Engineer: A phenylalanine stands out near the end of this target, the only one in a site rich in glycine and methionine. The protein is an HTH marR-type domain-containing protein from Actinomycetes.

The target sequence is MTIENPRPGPPETSPSIVLLTLAHRIEAELGTALTPLGLTVSRLGLLGHIAGVPGASFSDLARMSGITVQSVHTAVKALSGAGLVRDNTARAGSASAIEITSEGARLMREAMKAVAGVDERLFGPDADPIQRQVADAVRAAFGGPPRP

The starting minibinder, 91 residues long, is SLPFLFFFFFLLRHGIDLRNVDARTIRKIIRALSELERAFKRTRGKTERSRRVLRAFRRVKRKLRRALRNGEKLSREEIRAFYALFVLILR

Here is the predicted structure of the unmutated complex.
Amino acid sequence: MTIENPRPGPPETSPSIVLLTLAHRIEAELGTALTPLGLTVSRLGLLGHIAGVPGASFSDLARMSGITVQSVHTAVKALSGAGLVRDNTARAGSASAIEITSEGARLMREAMKAVAGVDERLFGPDADPIQRQVADAVRAAFGGPPRP
Amino acid sequence: SLPFLFFFFFLLRHGIDLRNVDARTIRKIIRALSELERAFKRTRGKTERSRRVLRAFRRVKRKLRRALRNGEKLSREEIRAFYALFVLILR
Repeated sequence: MTIENPRPGPPETSPSIVLLTLAHRIEAELGTALTPLGLTVSRLGLLGHIAGVPGASFSDLARMSGITVQSVHTAVKALSGAGLVRDNTARAGSASAIEITSEGARLMREAMKAVAGVDERLFGPDADPIQRQVADAVRAAFGGPPRP
Repeated sequence: SLPFLFFFFFLLRHGIDLRNVDARTIRKIIRALSELERAFKRTRGKTERSRRVLRAFRRVKRKLRRALRNGEKLSREEIRAFYALFVLILR
């Protein structure tokens, strides 16, 4: 961790370092919120992709997730063992068909509630004003109603 | 992966279910993408990168409109193009 001394003249604060620090804090908050559901942020992301793009192959999931096909296989095996997805590849014939189960869909909804809770704590009306300003910029840039 | 989560949250926010794509769903996607495109235009500068992203918005919407006119479901390739737009937006 780099500590900068105050100096006369232009500020030396690095927006990149500060934003990275905030991102690590947010990731930790999301991880904590997902722990009771038996999920990580990474696993939530993979479930979301499977739920949102039905019939996705392992190659499709790997390309979209930015990880190796081997890592996708490992993750899908774990999710299947937990009853959250079903691999229909053998039944579908020549194409991989990974589908979210009813339990996976239920857990997904609970995960979204947990994420919304983190968003409210970190970026809601009672949050630090600087964090609220960050959230407002994100909503403006990526869609969403302005906050009153 | 951030683009992955962003894409998924976008689908949920707009009530888009890609498992049963029909004309109603395609219209939802077009409206949602148009909203996002407007936000992108308002908040990014006029750079070659921004122009490339805006061209991708138009290309994806054109594919969606063609599918709507022809009464077709979205192909896997069209869904991939839809997702790829979110990768470009976050780059």

How do they meet?

Analyst: Every structure and outcome here comes from computational prediction, with nothing measured in a lab. That phenylalanine, target F142, is surrounded by binder F6, L36, I89 and L90. The binder's first helix also lies across target G45, G48, H49, M108 and M112, while its fourth reaches target D60 and M64.

Engineer: What does L to P at binder position 18 do?

Analyst: Predicted binding is essentially unchanged. In the loop after the first helix, leucine rests on target G52, and proline touches both G52 and P54. The added contact brings no clear benefit, so the starting design remains the current lead.

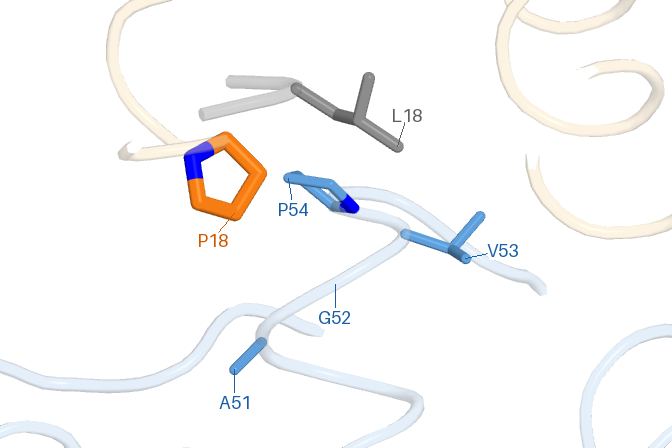
L to P at position 18 is shown with the old side chain gray, the new one orange, and target residues including G52 and P54 blue. In every panel, a dashed line is a polar contact in that particular model; some don't hold up in repeat predictions, and the text doesn't count them.

Engineer: And R to L at position 13?

Analyst: Predicted binding is greatly reduced. This first-helix arginine only grazes target G143, G144 and P145, and the leucine design has no reliable placement on the target. Such light contacts don't explain so large a loss.

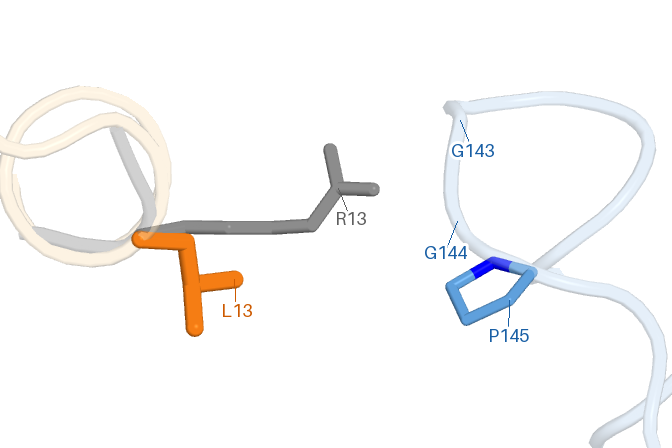
R to L at position 13 is overlaid on the earlier pose, beside target G143, G144 and P145.

Engineer: What about R to P at position 13?

Analyst: It is predicted to impair binding severely, and no dependable pose shows what replaces arginine's glancing contacts. Proline lacks the backbone hydrogen a helix uses, which might contribute, but that cannot account for the leucine result.

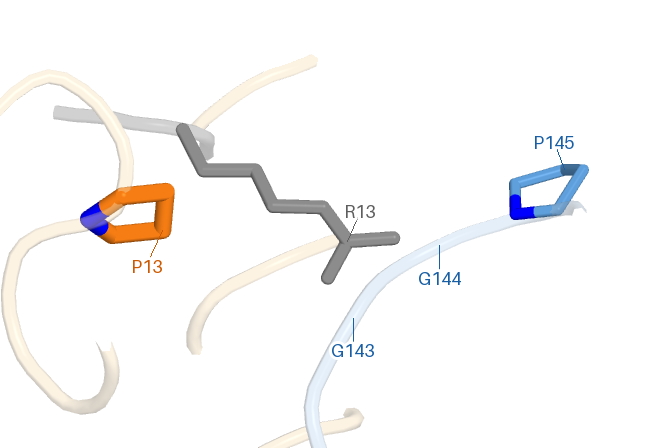
R to P at position 13 appears with target G143, G144 and P145.

Engineer: How does L to G at position 18 fare?

Analyst: Predicted binding is sharply reduced, and the bound arrangement becomes uncertain. Leucine and proline both cover target G52. Glycine has no side chain to do so, and it may also loosen the loop.

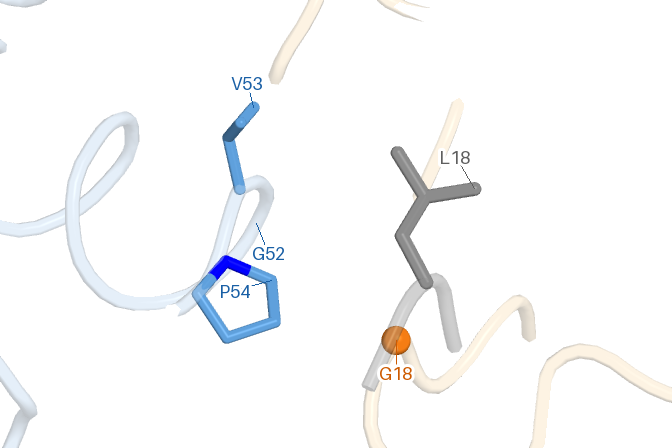
L to G at position 18 is laid onto the earlier pose near target G52, V53 and P54.

Engineer: What happens with Y to H at position 83?

Analyst: Predicted binding stays about level. Either ring lies against target M64 from the fourth helix, suggesting that the smaller one is enough for this contact.

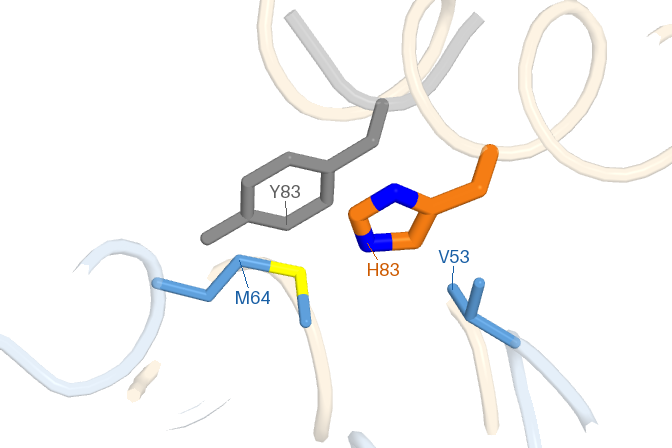
Y to H at position 83 is drawn with target V53 and M64.

Engineer: And R to L at position 80?

Analyst: That leaves predicted binding about the same. This fourth-helix residue trades a salt bridge with target D60 for nonpolar contact with target M64. Binder R76 picks up the bridge to D60, which may compensate.

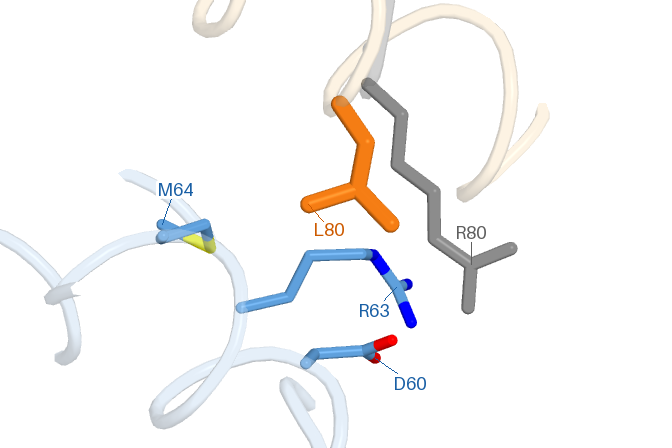
R to L at position 80 is shown beside target D60, R63 and M64.

Engineer: What about L to Y at position 12 together with A to F at position 39?

Analyst: The pair is predicted to impair binding greatly. Beforehand, binder L12 in the first helix meets target M112, and binder A39 in the second skims target A140, A141 and G143. Afterward there is no trustworthy pose. Either larger ring could crowd the interface, but their effects can't be separated.

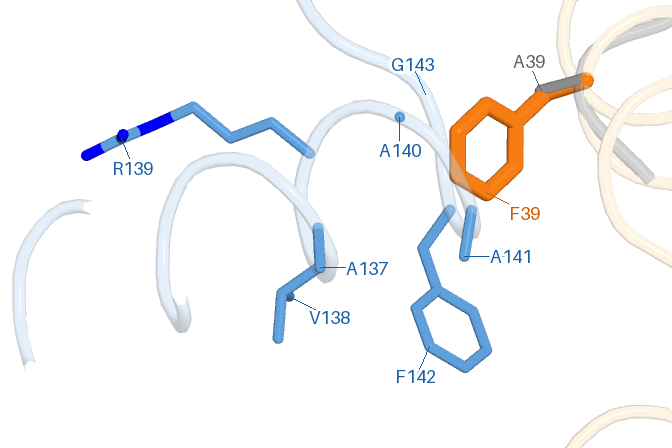
A to F at position 39 is overlaid on the earlier pose, alongside target A137 through G143.

Engineer: And L to V at position 12 with R to E at position 13?

Analyst: Predicted binding is again much reduced. One mutation shortens the side chain on target M112, and the other reverses the charge near target G143 to P145. With no reliable complex, this design alone cannot tell us which matters.

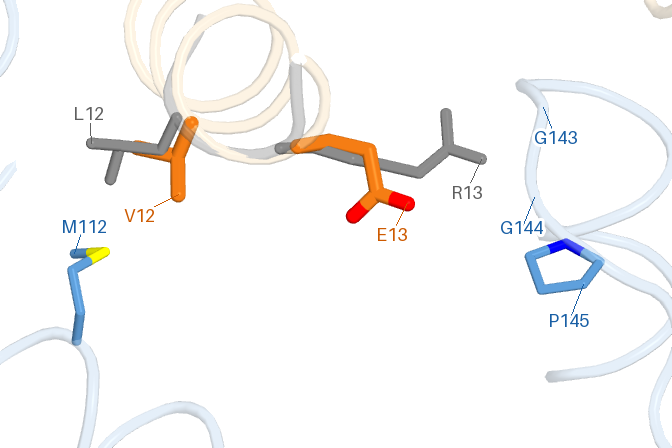
L to V at position 12 and R to E at position 13 are laid onto the earlier pose near target M112 and G143 through P145.

Engineer: What does K to R at position 63 do?

Analyst: Predicted binding is effectively unchanged. Neither residue keeps a steady hold on the target from the third helix, and the charge is preserved. Binder F8 loses contact with target M112 at no evident cost.

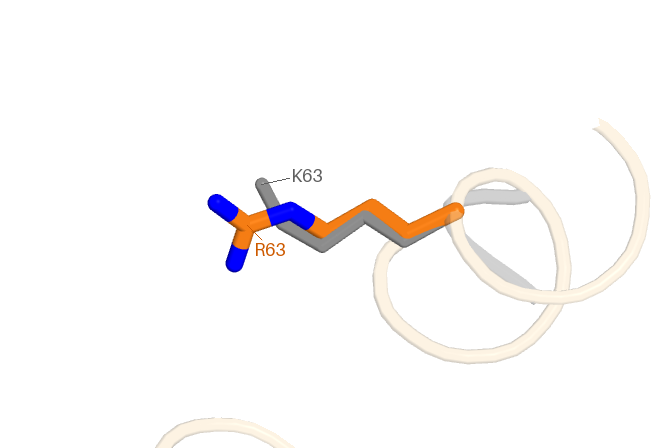
K to R at position 63 is shown with the old binder laid onto the new pose and no target residue nearby.

Engineer: How about F to G at position 4?

Analyst: Predicted binding is improved, and this design becomes the current lead. The first-helix phenylalanine presses on target G45, G48 and H49, which glycine hardly reaches. However, binder S1 gains a hydrogen bond to target H49, binder L5 meets target L44, and binder Y83 settles against target H49. The target's glycines leave its helix backbone exposed, so removing a bulky ring plausibly lets the surrounding binder residues fit more closely.

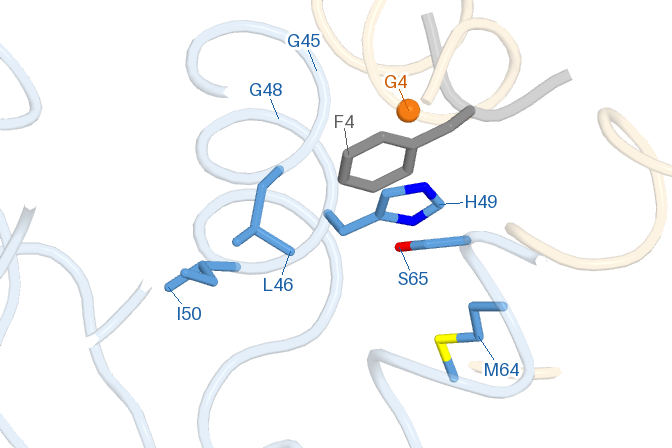
F to G at position 4 is shown with target residues including G45, G48 and H49.

Engineer: On that design, what does R to N at position 44 do?

Analyst: It is predicted to impair binding. From a binder loop, arginine lies against target A141 and hydrogen-bonds to its backbone. Asparagine makes no lasting contact, probably because it is too short, so arginine stays.

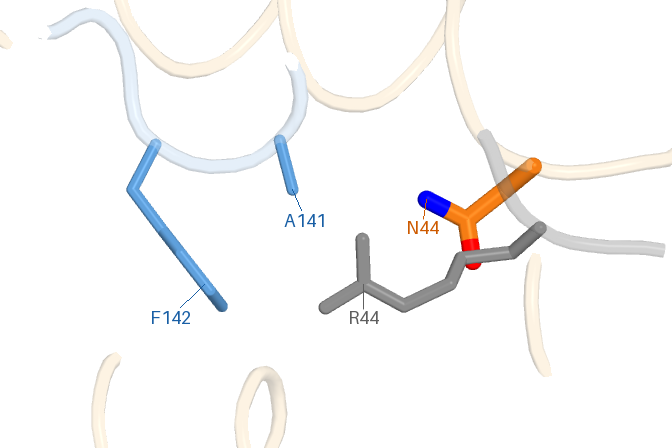
R to N at position 44 appears beside target A141 and F142.

Engineer: And L to V at position 12 by itself?

Analyst: This mutation is predicted to improve binding, and it joins G4 in the current lead. Valine keeps the contact with target M112. Binder S1 gains a backbone-to-backbone hydrogen bond with target G45, binder F7 shifts from target G52 to V53, and binder L11 takes up G52, although binder S1 and Y83 lose their hydrogen bonds to target H49. The shorter side chain may let the helix seat better. That casts suspicion on glutamate at position 13 in the earlier pair, though that design also still has F4.

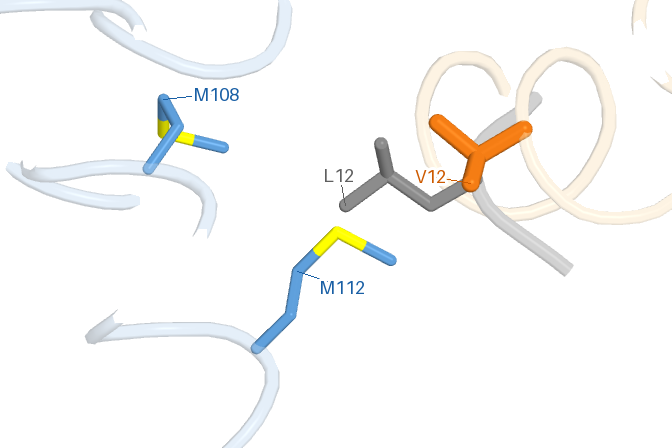
L to V at position 12 is drawn with target M108 and M112.

Engineer: What about R to K at position 24?

Analyst: There is no real change in predicted binding. Both side chains are positive, and neither consistently reaches the target from this spot in the second helix.

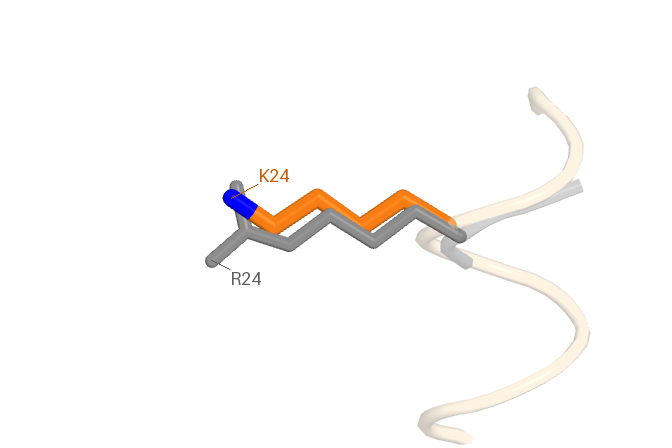
R to K at position 24 is shown with no target residue close enough to draw.

Engineer: How do S to T at position 1 and L to R at position 18 fare together?

Analyst: Predicted binding is reduced, so neither is kept. Serine bonds through its backbone to target G45 and sits against target S65, whereas threonine only brushes them. At position 18, leucine now touches target P54, and arginine adds target G52 and a hydrogen bond to the backbone of target A51. Binder L11 also loses target G52. The loosened chain end may outweigh arginine's gains, but neither mutation is isolated.

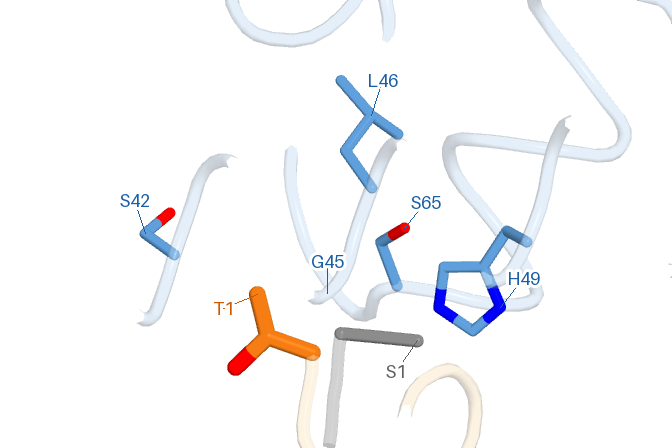
S to T at position 1 appears with target residues including G45, H49 and S65.

Engineer: What about F to Y at position 8 with L to P at position 18?

Analyst: Together they are predicted to improve binding, and both enter the current lead. In the first helix, tyrosine keeps phenylalanine's contacts with target G48, A51 and M108 and exchanges M112 for G52. Proline retains target P54 and adds G52. Binder S1 gains hydrogen bonds to target H49 and S65, while binder R76 loses a salt bridge to target D60. A flat ring and a stiffer loop may suit this shallow surface. Proline alone makes little difference in the starting design, which hints at a role for tyrosine, but the backgrounds differ and the credit belongs to the pair.

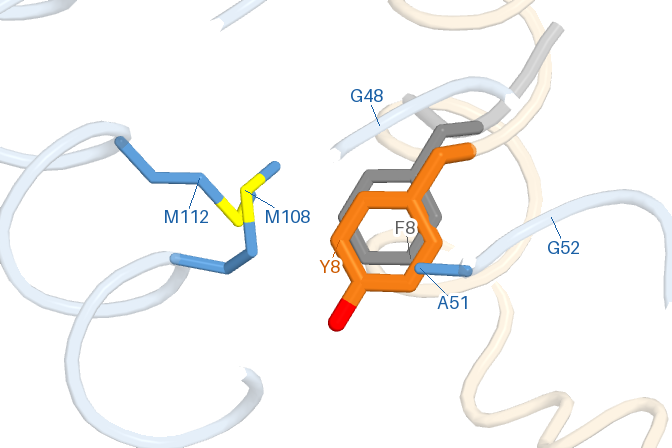
F to Y at position 8 is shown among target G48, A51, G52, M108 and M112.

Engineer: And R to A at position 13?

Analyst: Predicted binding is about unchanged, and the current lead keeps arginine. It leans on target P145, while alanine has no steady partner, so that contact seems dispensable here. The earlier losses at this position may reflect the particular replacements or the older background.

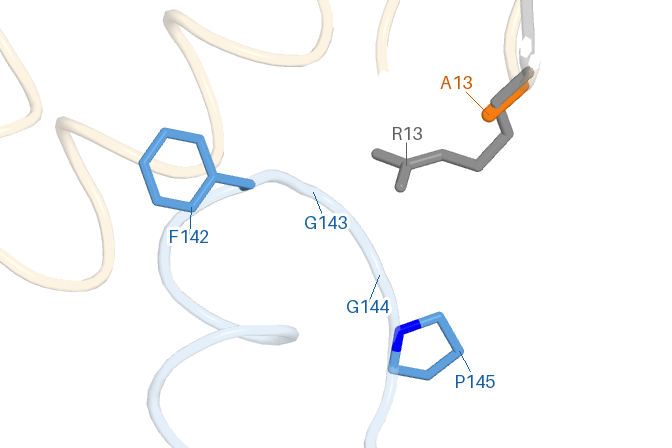
R to A at position 13 is drawn near target F142 through P145.

Engineer: What do Y to R at position 8 and L to M at position 90 do?

Analyst: They greatly reduce predicted binding, leaving no credible pose. Tyrosine covers target G48, A51, G52 and M108, and the fourth-helix leucine touches target F142. A charge on that nonpolar patch could be costly, though the more flexible methionine may also contribute.

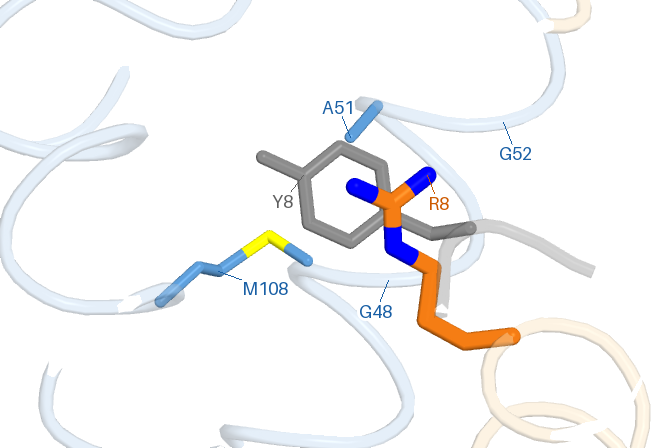
Y to R at position 8 appears with target G48, A51, G52 and M108.

Engineer: How about S to D at position 1 with F to Y at position 6?

Analyst: Predicted binding is reduced. Aspartate still hydrogen-bonds to target H49 and S65 but loses serine's backbone bond to G45 and its contact with M64. The first-helix tyrosine stays on target F142 and adds a hydrogen bond to its backbone. Meanwhile, binder P3, L5 and Y8 lose target M64, G45 and G52, respectively. Poorer seating of the helix may be the cause, and either mutation could be responsible.

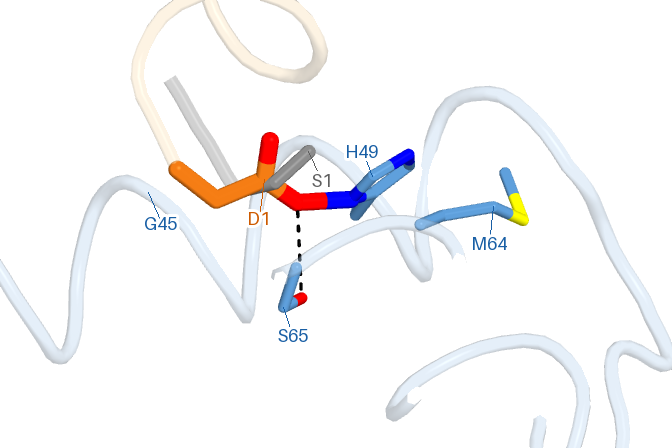
S to D at position 1 is shown beside target G45, H49, M64 and S65.

Engineer: Which design comes out best overall?

Analyst: The one carrying F to G at position 4, F to Y at position 8, L to V at position 12 and L to P at position 18. Its predicted binding is greatly improved over the start, and its interface is modelled with confidence.

Its sequence is SLPGLFFYFFLVRHGIDPRNVDARTIRKIIRALSELERAFKRTRGKTERSRRVLRAFRRVKRKLRRALRNGEKLSREEIRAFYALFVLILR

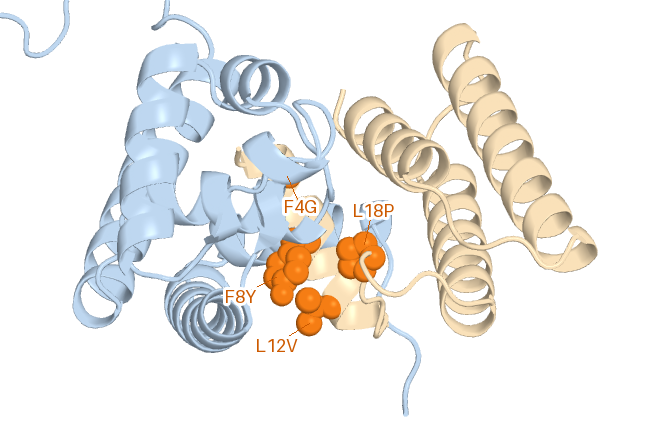
The whole final complex shows the target in pale blue and the binder in pale orange, with side chains that differ from the start as orange spheres.

Engineer: So what does this target want from a binder?

Analyst: The predictions favor a first helix that fits closely along target G45 to G52, with glycine at binder position 4, an uncharged aromatic ring at 8, and compact valine at 12 against target M112. Tyrosine at 8 is favored together with proline at 18, which covers target G52 and P54. Serine at binder position 1 supplies hydrogen bonds to target G45, H49 and S65. Target F142 sits among nonpolar binder F6, L36, F86, I89 and L90, and nearby, arginine is preferred to asparagine at binder position 44.

The predictions argue against glycine at 18 and leucine or proline at 13. Less certainly, because they appear only in pairs, they disfavor threonine or aspartate at 1, tyrosine at 6, arginine at 8 or 18, glutamate at 13, large rings at 12 and 39, and methionine at 90. Across these designs, the fit of the whole helix appears to matter more than an extra contact at any one residue.